Scientist: The target is an Immunity protein 63 domain-containing protein from Chryseotalea sp. WA131a: MPTLNPDDLQKRLVTKLRKVNGDIELLPEINHSNDFAKPFIELDGHGYNYVCRERGEEIFRKMPFDIDELLYEVFDNLTFEMATKWEVQNRKENEDFRLQLFAKQVDLMTTINADFGQRINNKLQRILKFQPLTS

The starting binder is a nanobody, numbered sequentially rather than by an antibody scheme: QVQLVESGGGLVQPGGSLRLSCAASGFKLSVYIVNWYRQVPGQGLEWVTSILRDGRTSYADSVKGRFTVSRDNPKSTVSLQMNSLKPEDTGVYYCMAFSNQSGGIEHWGQGTQVTVSS

Predicted starting complex, target first:
């Protein structure tokens, strides 16, 4: 399946990041791999790849079927980064930190795309239900 | 096998220092945030400090200025330098690595005892 060319993909990424006032430095590079654990995008004969490597080891590789699934995976990661930065500045010491973190991530994803918001919320609520942070 | 292991605890006099280590094996810490908690037996966990994937840190008020957290992603370790220790710092210290990738993954260490007493 043909992929968007790198310039058009970059425009899509920038447009979505700007909806949440995100730092442009958060964006993954396209077709420029790295080995220091910043995820990047590869476009190849398979299609889209969202890849993370560190010191010669592949930490993850996701192969989204189309552009919408690539964008979901990218912004799942970026909004997690943004939400963690916000949460540590707003942490309530007597509360499970994931409550504020997840609520913030859902808000960011919803602002980017309502369907992304619903999908991430379902994922994150399952995490809280089946992996409670207890003391 | 995937493990997160704390080390470096022990007995120290008030005013002393300890350095705890949290080491991951079987996975890379670089995509995780890491929290330190401590627990006195019979009480809940108390958050101590966090270090984000990019190295940004945050500390509980009770330890600010005395504790310093750092990470070494290539070695898959996080260190907690504890200076000017007080008896109220006594407890079991746990590191916890968290990421919401792959359905939300939490890794907990089994804890290391820190005792501050004369």
């Amino acid at each position: 399946m043909p992929t968007l060319n790198p310039d058009d993909l970059q425009k899509r990424l920038v447009t979505k990041l700007r909806k949440v006032n995100g730092d442009i430095e958060l964006l993954p590079e396209i077709n420029h791999s790295n080995d220091f654990a910043k995820p990047f995008i590869e476009l190849d004969g398979h299609g889209y790849n969202y890849v993370c490597r560190e010191r010669g080891e592949e930490i993850f590789r996701k192969m989204p079927f189309d552009i919408d699934e690539l964008l979901y995976e990218v912004f799942d990661n970026l909004t997690f980064e943004m939400a963690t930065k916000w949460e540590v500045q707003n942490r309530k010491e007597n509360e499970d930190f994931r409550l504020q973190l997840f609520a913030k991530q859902v808000d960011l994803m919803t602002t980017i795309n309502a369907d992304f918001g619903q999908r991430i919320n379902n994922k994150l609520q399952r995490i809280l239900k089946f992996q409670p942070l207890t003391s | 096998q995937v493990q997160l292991v704390e080390s470096g605890g022990g007995l120290v006099q008030p005013g002393g220092s300890l350095r705890l280590s949290c080491a991951a094996s079987g996975f890379k810490l670089s995509v995780y945030i890491v929290n330190w908690y401590r627990q006195v037996p019979g009480q809940g966990l108390e958050w101590v400090t966090s270090i984000l994937r990019d190295g940004r840190t945050s500390y509980a008020d009770s330890v600010k200025g005395r504790f310093t957290v750092s990470r070494d992603n290539p070695k898959s370790t996080v260190s907690l330098q504890m200076n000017s220790l007080k008896p109220e710092d006594t407890g079991v210290y746990y590191c916890m690595a968290f990421s919401n990738q792959s359905g939300g993954i939490e890794h907990w260490g089994q804890g290391t005892q820190v005792t501050v007493s004369s």

Where does it sit?

Colleague: All structures and binding outcomes here are computed predictions, not measurements. CDR3 covers a hydrophobic patch around target F80, F97 and F102. CDR2 meets the helix carrying E81, K85 and V88, while CDR1 reaches the target's strands at E54 and I59.

Scientist: The first mutant has binder swaps S50->Y, D54->N, S58->A and G104->S. The old residues touch target R91, K85, V88 and Q131, respectively. What happens?

Colleague: It comes out far behind in the prediction, with no reliable placement. Several polar contacts are disturbed together, so no single swap can be blamed.

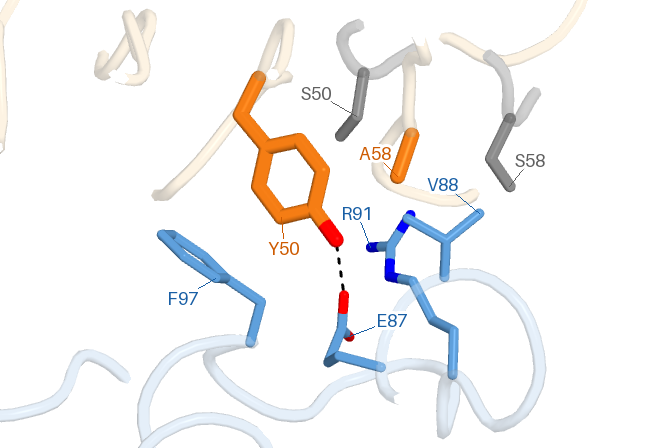
S50->Y and S58->A near target V88 and R91, with old side chains gray, new ones orange and target residues blue. Here and below, any dashes link polar atoms that lie close in one sampled model; the description keeps to bonds found in a majority of the models.

Scientist: What about F98->Y with N100->F? F98 lies on the hydrophobic patch, and N100 hydrogen-bonds to target D76, Q105 and K123.

Colleague: The pair is expected to hurt badly. No convincing pose emerges, perhaps because the larger side chains crowd the patch.

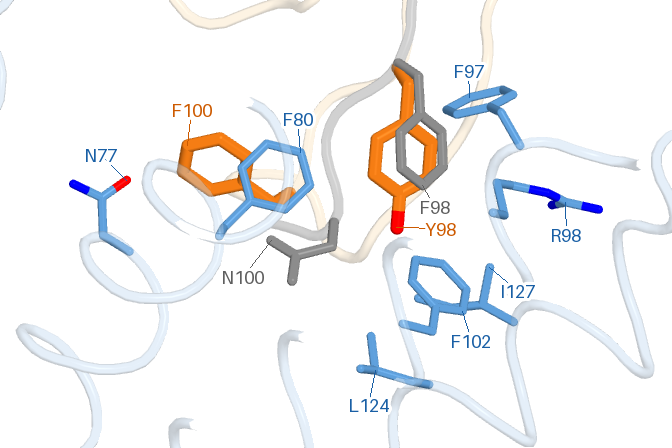
F98->Y and N100->F overlaid on the earlier pose, near target F80, F97 and F102.

Scientist: And L29->F with G104->Y? L29 has no lasting contact, and G104's backbone bonds to target Q131.

Colleague: These are expected to help, and this mutant becomes the template for further swaps. Y104 rests against target F80, R98, F102 and I127. F29 stays off the target, so the tyrosine's packing is the likelier cause, though it isn't isolated.

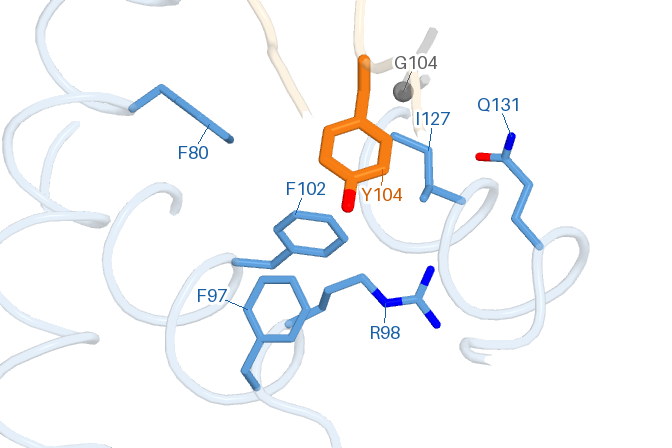
G104->Y among target F80, R98, F102 and I127.

Scientist: Next are S50->E and L52->F. S50 hydrogen-bonds to target R91, and L52 leans on K85 and V88.

Colleague: Predicted binding is hurt sharply. E50 forms a salt bridge with target R91, and F52 adds T84, but hydrogen bonds to target V88 and E93 disappear. The bulkier pair may displace this edge of the nanobody.

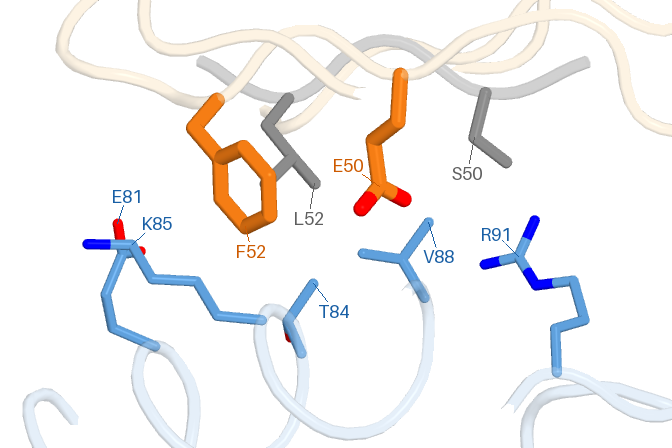
S50->E and L52->F near target T84, V88 and R91.

Scientist: How about K28->T with S102->G? K28 pairs with target E57 and touches I59, while S102 grazes I59 and F60.

Colleague: That comes out ahead in the prediction, and both carry forward. T28 keeps target I59, G102 brushes F60 and K62, and binder Q101 gains a hydrogen bond to N77. The salt bridge looks dispensable, but the source of the gain is unclear.

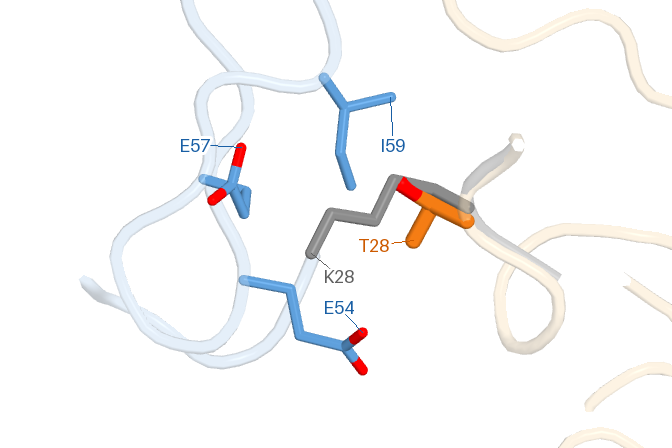
K28->T beside target E54, E57 and I59.

Scientist: Then R56->L and E106->W? R56 sits by the target's similarly charged K85, and E106 forms a salt bridge with R98.

Colleague: The prediction is about level, so the template stays. L56 removes the like-charge pairing, and W106 spreads over target R98, I127, Q131 and L133. New packing may offset the lost salt bridge.

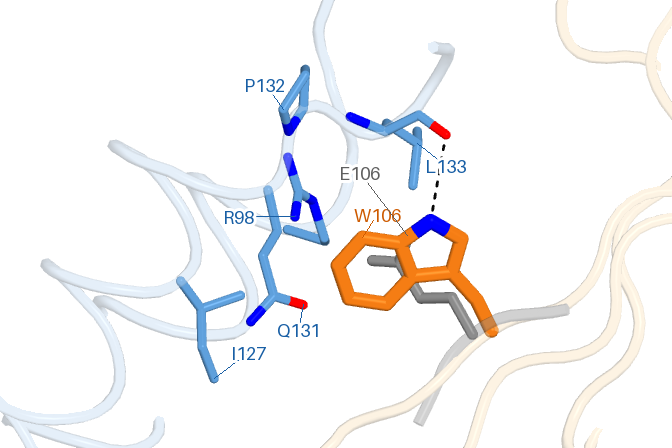
E106->W with target R98, I127 and L133.

Scientist: Consider N100->Q and Y104->H. N100 bonds to target D76 and K123, and Y104 covers F80, F102 and I127.

Colleague: They are expected to hurt greatly. Q100 bonds to target Q105 instead, and H104 finds no stable partner. Uncovering the hydrophobic patch is a plausible cost.

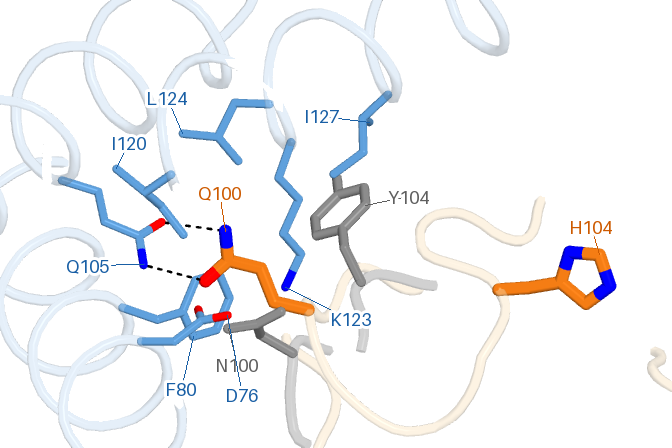
N100->Q and Y104->H near target D76, F80, Q105 and I127.

Scientist: What of N100->I with E106->V, replacing the partners of target D76, K123 and R98?

Colleague: Little change is expected, and neither is kept. I100 lies against target D76, N77 and F80, and V106 against L133. Packing apparently can substitute for those polar bonds.

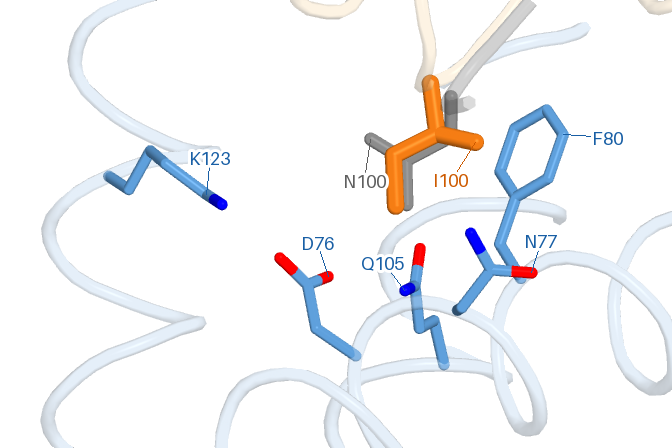
N100->I beside target D76, N77 and F80.

Scientist: And V31->E with E106->R? V31 skims target A37 and I59, while E106 pairs with R98.

Colleague: The prediction puts this far behind, without a dependable pose. Since position 106 tolerates neutral residues, repulsion from target R98 is a reasonable suspect, although the new charge at 31 could contribute.

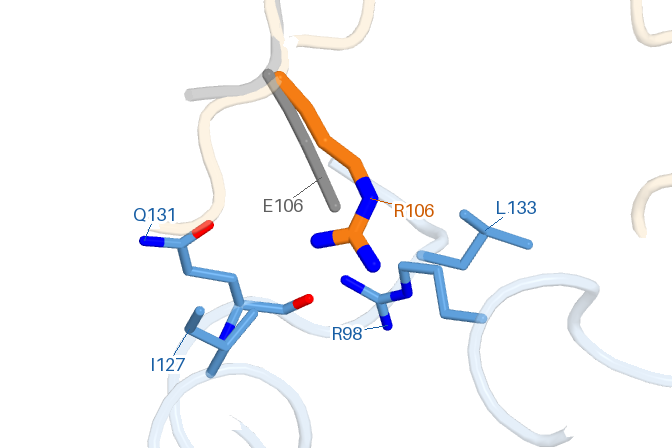
E106->R overlaid on the earlier pose, near target R98 and L133.

Scientist: Take R53->S, S58->N, G102->V and E106->D. R53 contacts target A37 and E81, S58 bonds to V88, G102 brushes F60 and K62, and E106 pairs with R98.

Colleague: Together they are expected to hurt. N58 still holds target V88, but S53 and V102 lack steady partners, and D106 touches L133 instead. Losing two salt bridges at once may explain it.

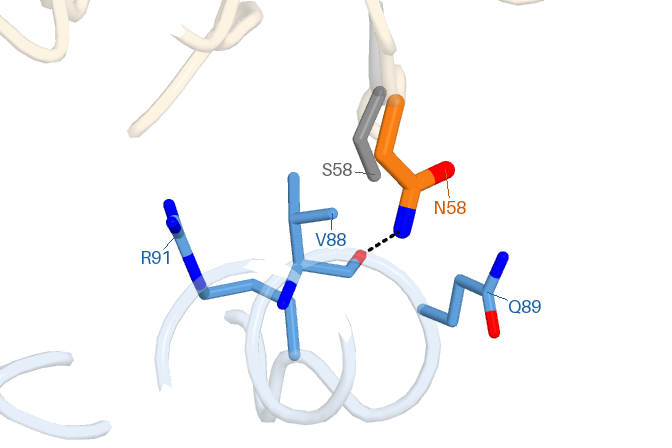
S58->N near target V88, Q89 and R91.

Scientist: How do I33->A, S58->N, Q101->R and I105->S fare? I33 touches target T84, S58 holds V88, Q101 meets F60 and N77, and I105 has no regular partner.

Colleague: They come out ahead in the prediction, giving a new template. R101 keeps target F60 and N77, adds P39 and C52, bonds to A37's backbone and pairs with E81. N58 retains V88, while A33 and S105 make no steady contact. Arginine's long stem and charged tip seem suited to this mixed pocket, though the credit belongs to the set.

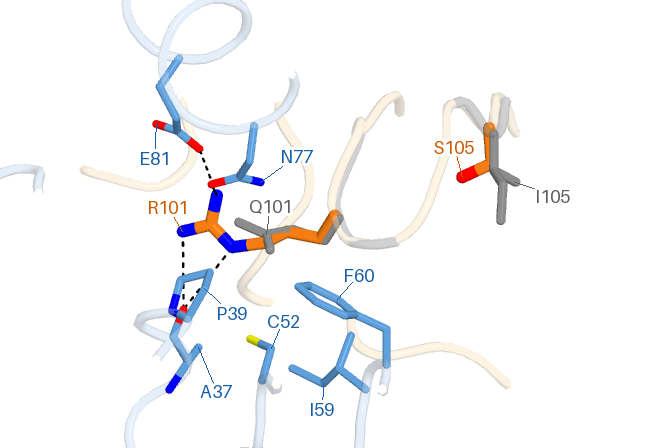
Q101->R and I105->S with target P39, F60, N77 and E81.

Scientist: Now T28->D, R56->L, F98->L and G102->K? T28 touches target I59, R56 neighbours K85, F98 covers F80, T84, F97 and L101, and G102 grazes F60 and K62.

Colleague: This mutant falls behind in the prediction. D28, L56 and K102 reach target E54, Q89 and I59, respectively, but L98 retains only F80 and F97. Leucine may underfill the patch.

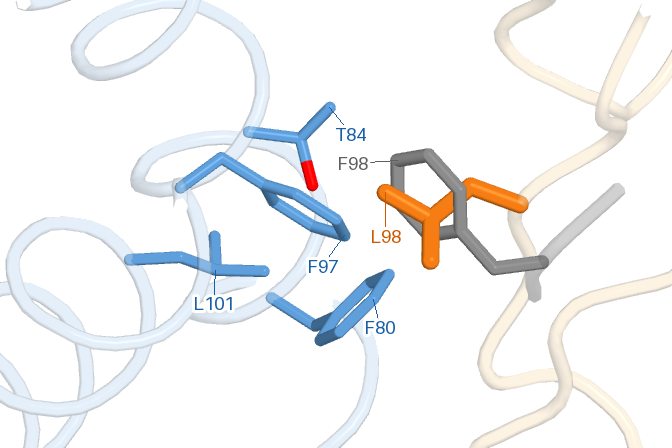
F98->L among target F80, T84, F97 and L101.

Scientist: What about N58->G with Y104->L? N58 holds target V88, and Y104 spans F80, F102 and I127.

Colleague: It is expected to hurt a great deal. G58 hardly reaches target V88, and L104 keeps only I127, suggesting that leucine cannot replace the ring.

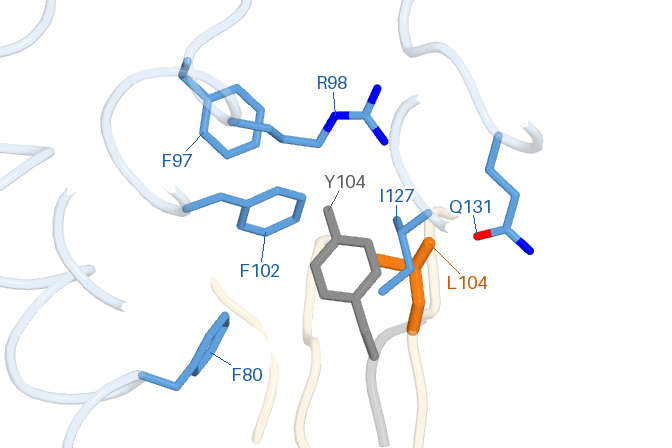
Y104->L near target F80, F102 and I127.

Scientist: Suppose T28->N, F98->L, S99->T and Y104->F. T28 meets target I59, S99 skims F80, and both rings sit on the hydrophobic patch.

Colleague: That lands far behind in the prediction. N28 and T99 make only glancing contacts. F104 preserves the ring's packing, but L98 loses target T84 and L101, and binder N100 loses hydrogen bonds. The smaller leucine, the missing hydroxyl or both could matter.

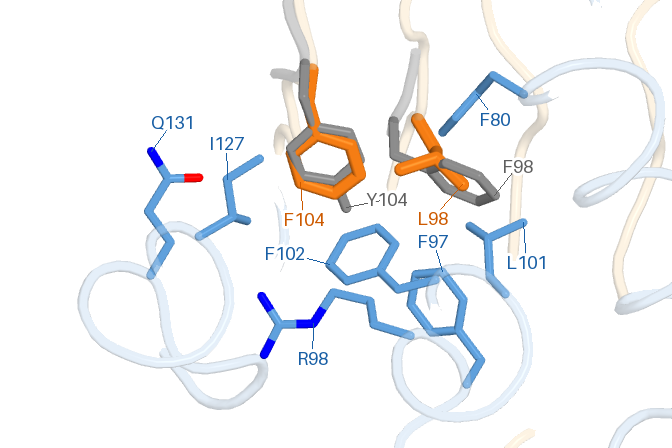
F98->L and Y104->F with target F80, F97, L101 and F102.

Scientist: And N58->G with R101->Y? N58 bonds to target V88, and R101 fills the pocket between F60 and E81.

Colleague: It roughly ties in the prediction, so the template stands. Y101 keeps target P39, C52 and F60 without the polar bonds, suggesting that packing matters most there. G58 only grazes V88 again, which points to Y104->L as the earlier problem.

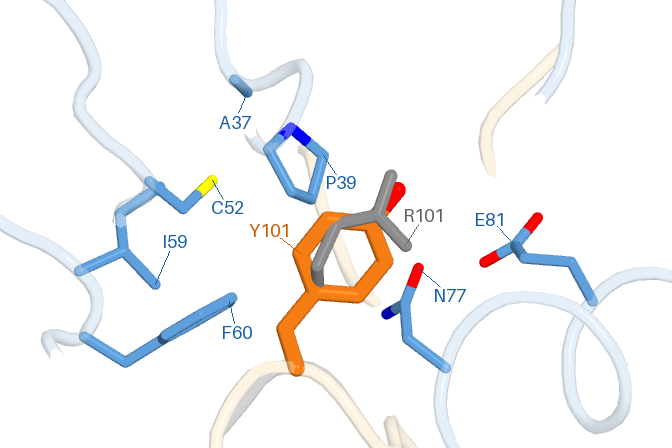
R101->Y beside target P39, C52 and F60.

Scientist: How about D54->S and R56->I? Both old residues lie near target K85.

Colleague: No real difference is predicted, and neither carries forward. S54 makes no steady contact, while I56 rests on target K85. Charge seems to matter little here.

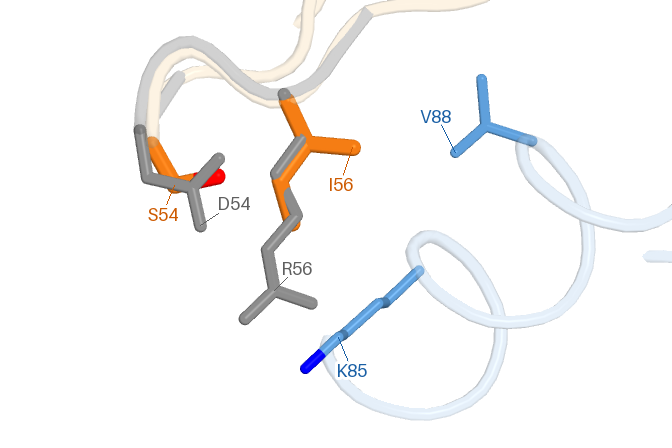
D54->S and R56->I near target K85 and V88.

Scientist: What happens with N100->R and Y104->F? N100 bonds to target D76 and K123, and both old residues touch F80.

Colleague: They are expected to hurt severely, leaving no trustworthy pose. Arginine may be too long or be repelled by target K123, though Y104->F has now appeared in two poor mutants.

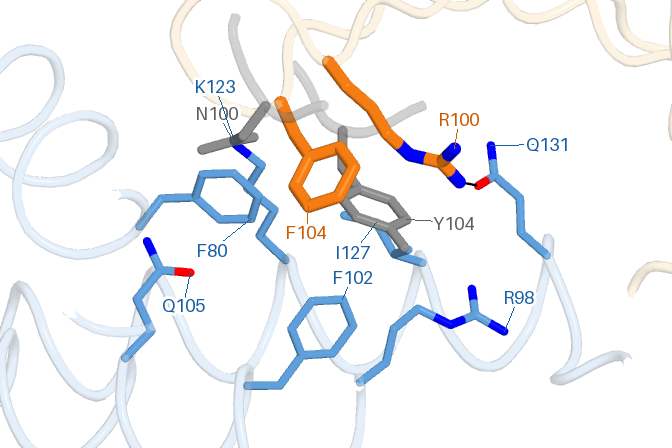
N100->R and Y104->F with target F80, F102 and K123.

Scientist: And R53->T, R56->L, R101->Y and S105->T? R53 and R101 pair with target E81, R56 neighbours K85, and S105 has no stable contact.

Colleague: The prediction is essentially unchanged, and the template is retained. T53 just brushes target E81, and T105 stays free. L56 covers target K85, V88 and Q89, and Y101 meets P39, C52 and F60, perhaps compensating for the salt bridges.

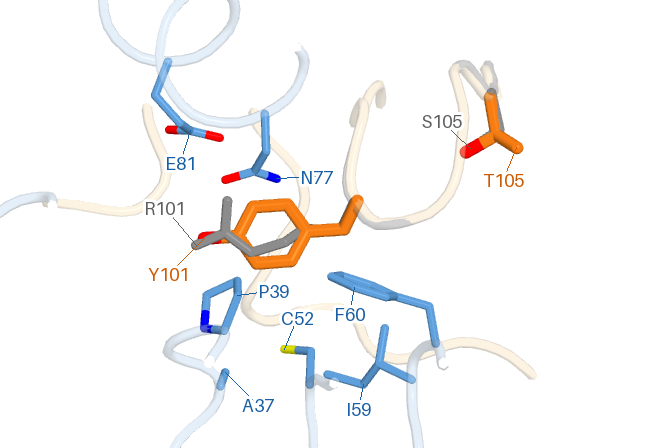
R101->Y and S105->T with target P39, C52, F60 and E81.

Scientist: Which design is best overall?

Colleague: The template carrying K28->T, L29->F, I33->A, S58->N, Q101->R, S102->G, G104->Y and I105->S. It comes out far ahead of the start in the prediction, with a confidently modelled interface: QVQLVESGGGLVQPGGSLRLSCAASGFTFSVYAVNWYRQVPGQGLEWVTSILRDGRTNYADSVKGRFTVSRDNPKSTVSLQMNSLKPEDTGVYYCMAFSNRGGYSEHWGQGTQVTVSS

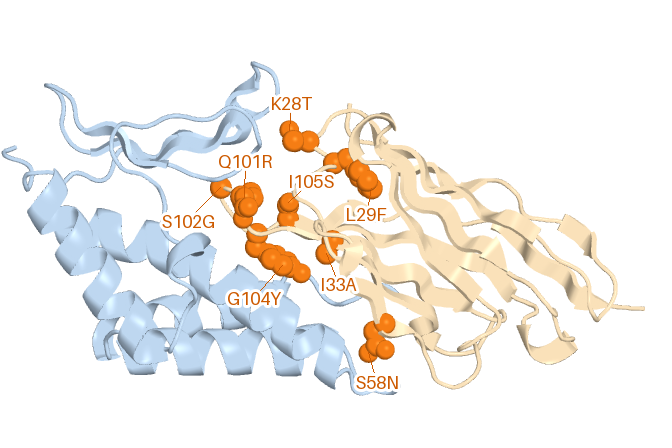
The final complex, with the target pale blue, the binder pale orange and changed side chains as orange spheres.

Scientist: So what does this target want from a binder?

Colleague: The predictions favor aromatic CDR3 residues on the hydrophobic patch: F98 against target F80, F97 and L101, and Y104 against F80, F102 and I127. Position 100 suits a compact side chain, asparagine or isoleucine. Position 101 suits a large one, arginine or tyrosine, that reaches target P39, C52 and F60. In CDR2, modestly sized S50, L52 and N58 hold the target's surface from T84 to R91, while 54 and 56 tolerate change.

The predictions disfavor replacing either ring, lengthening 100, enlarging 50 and 52 together, or placing a positive charge at 106 opposite target R98. Each of those warnings is inferred from swaps made in combination.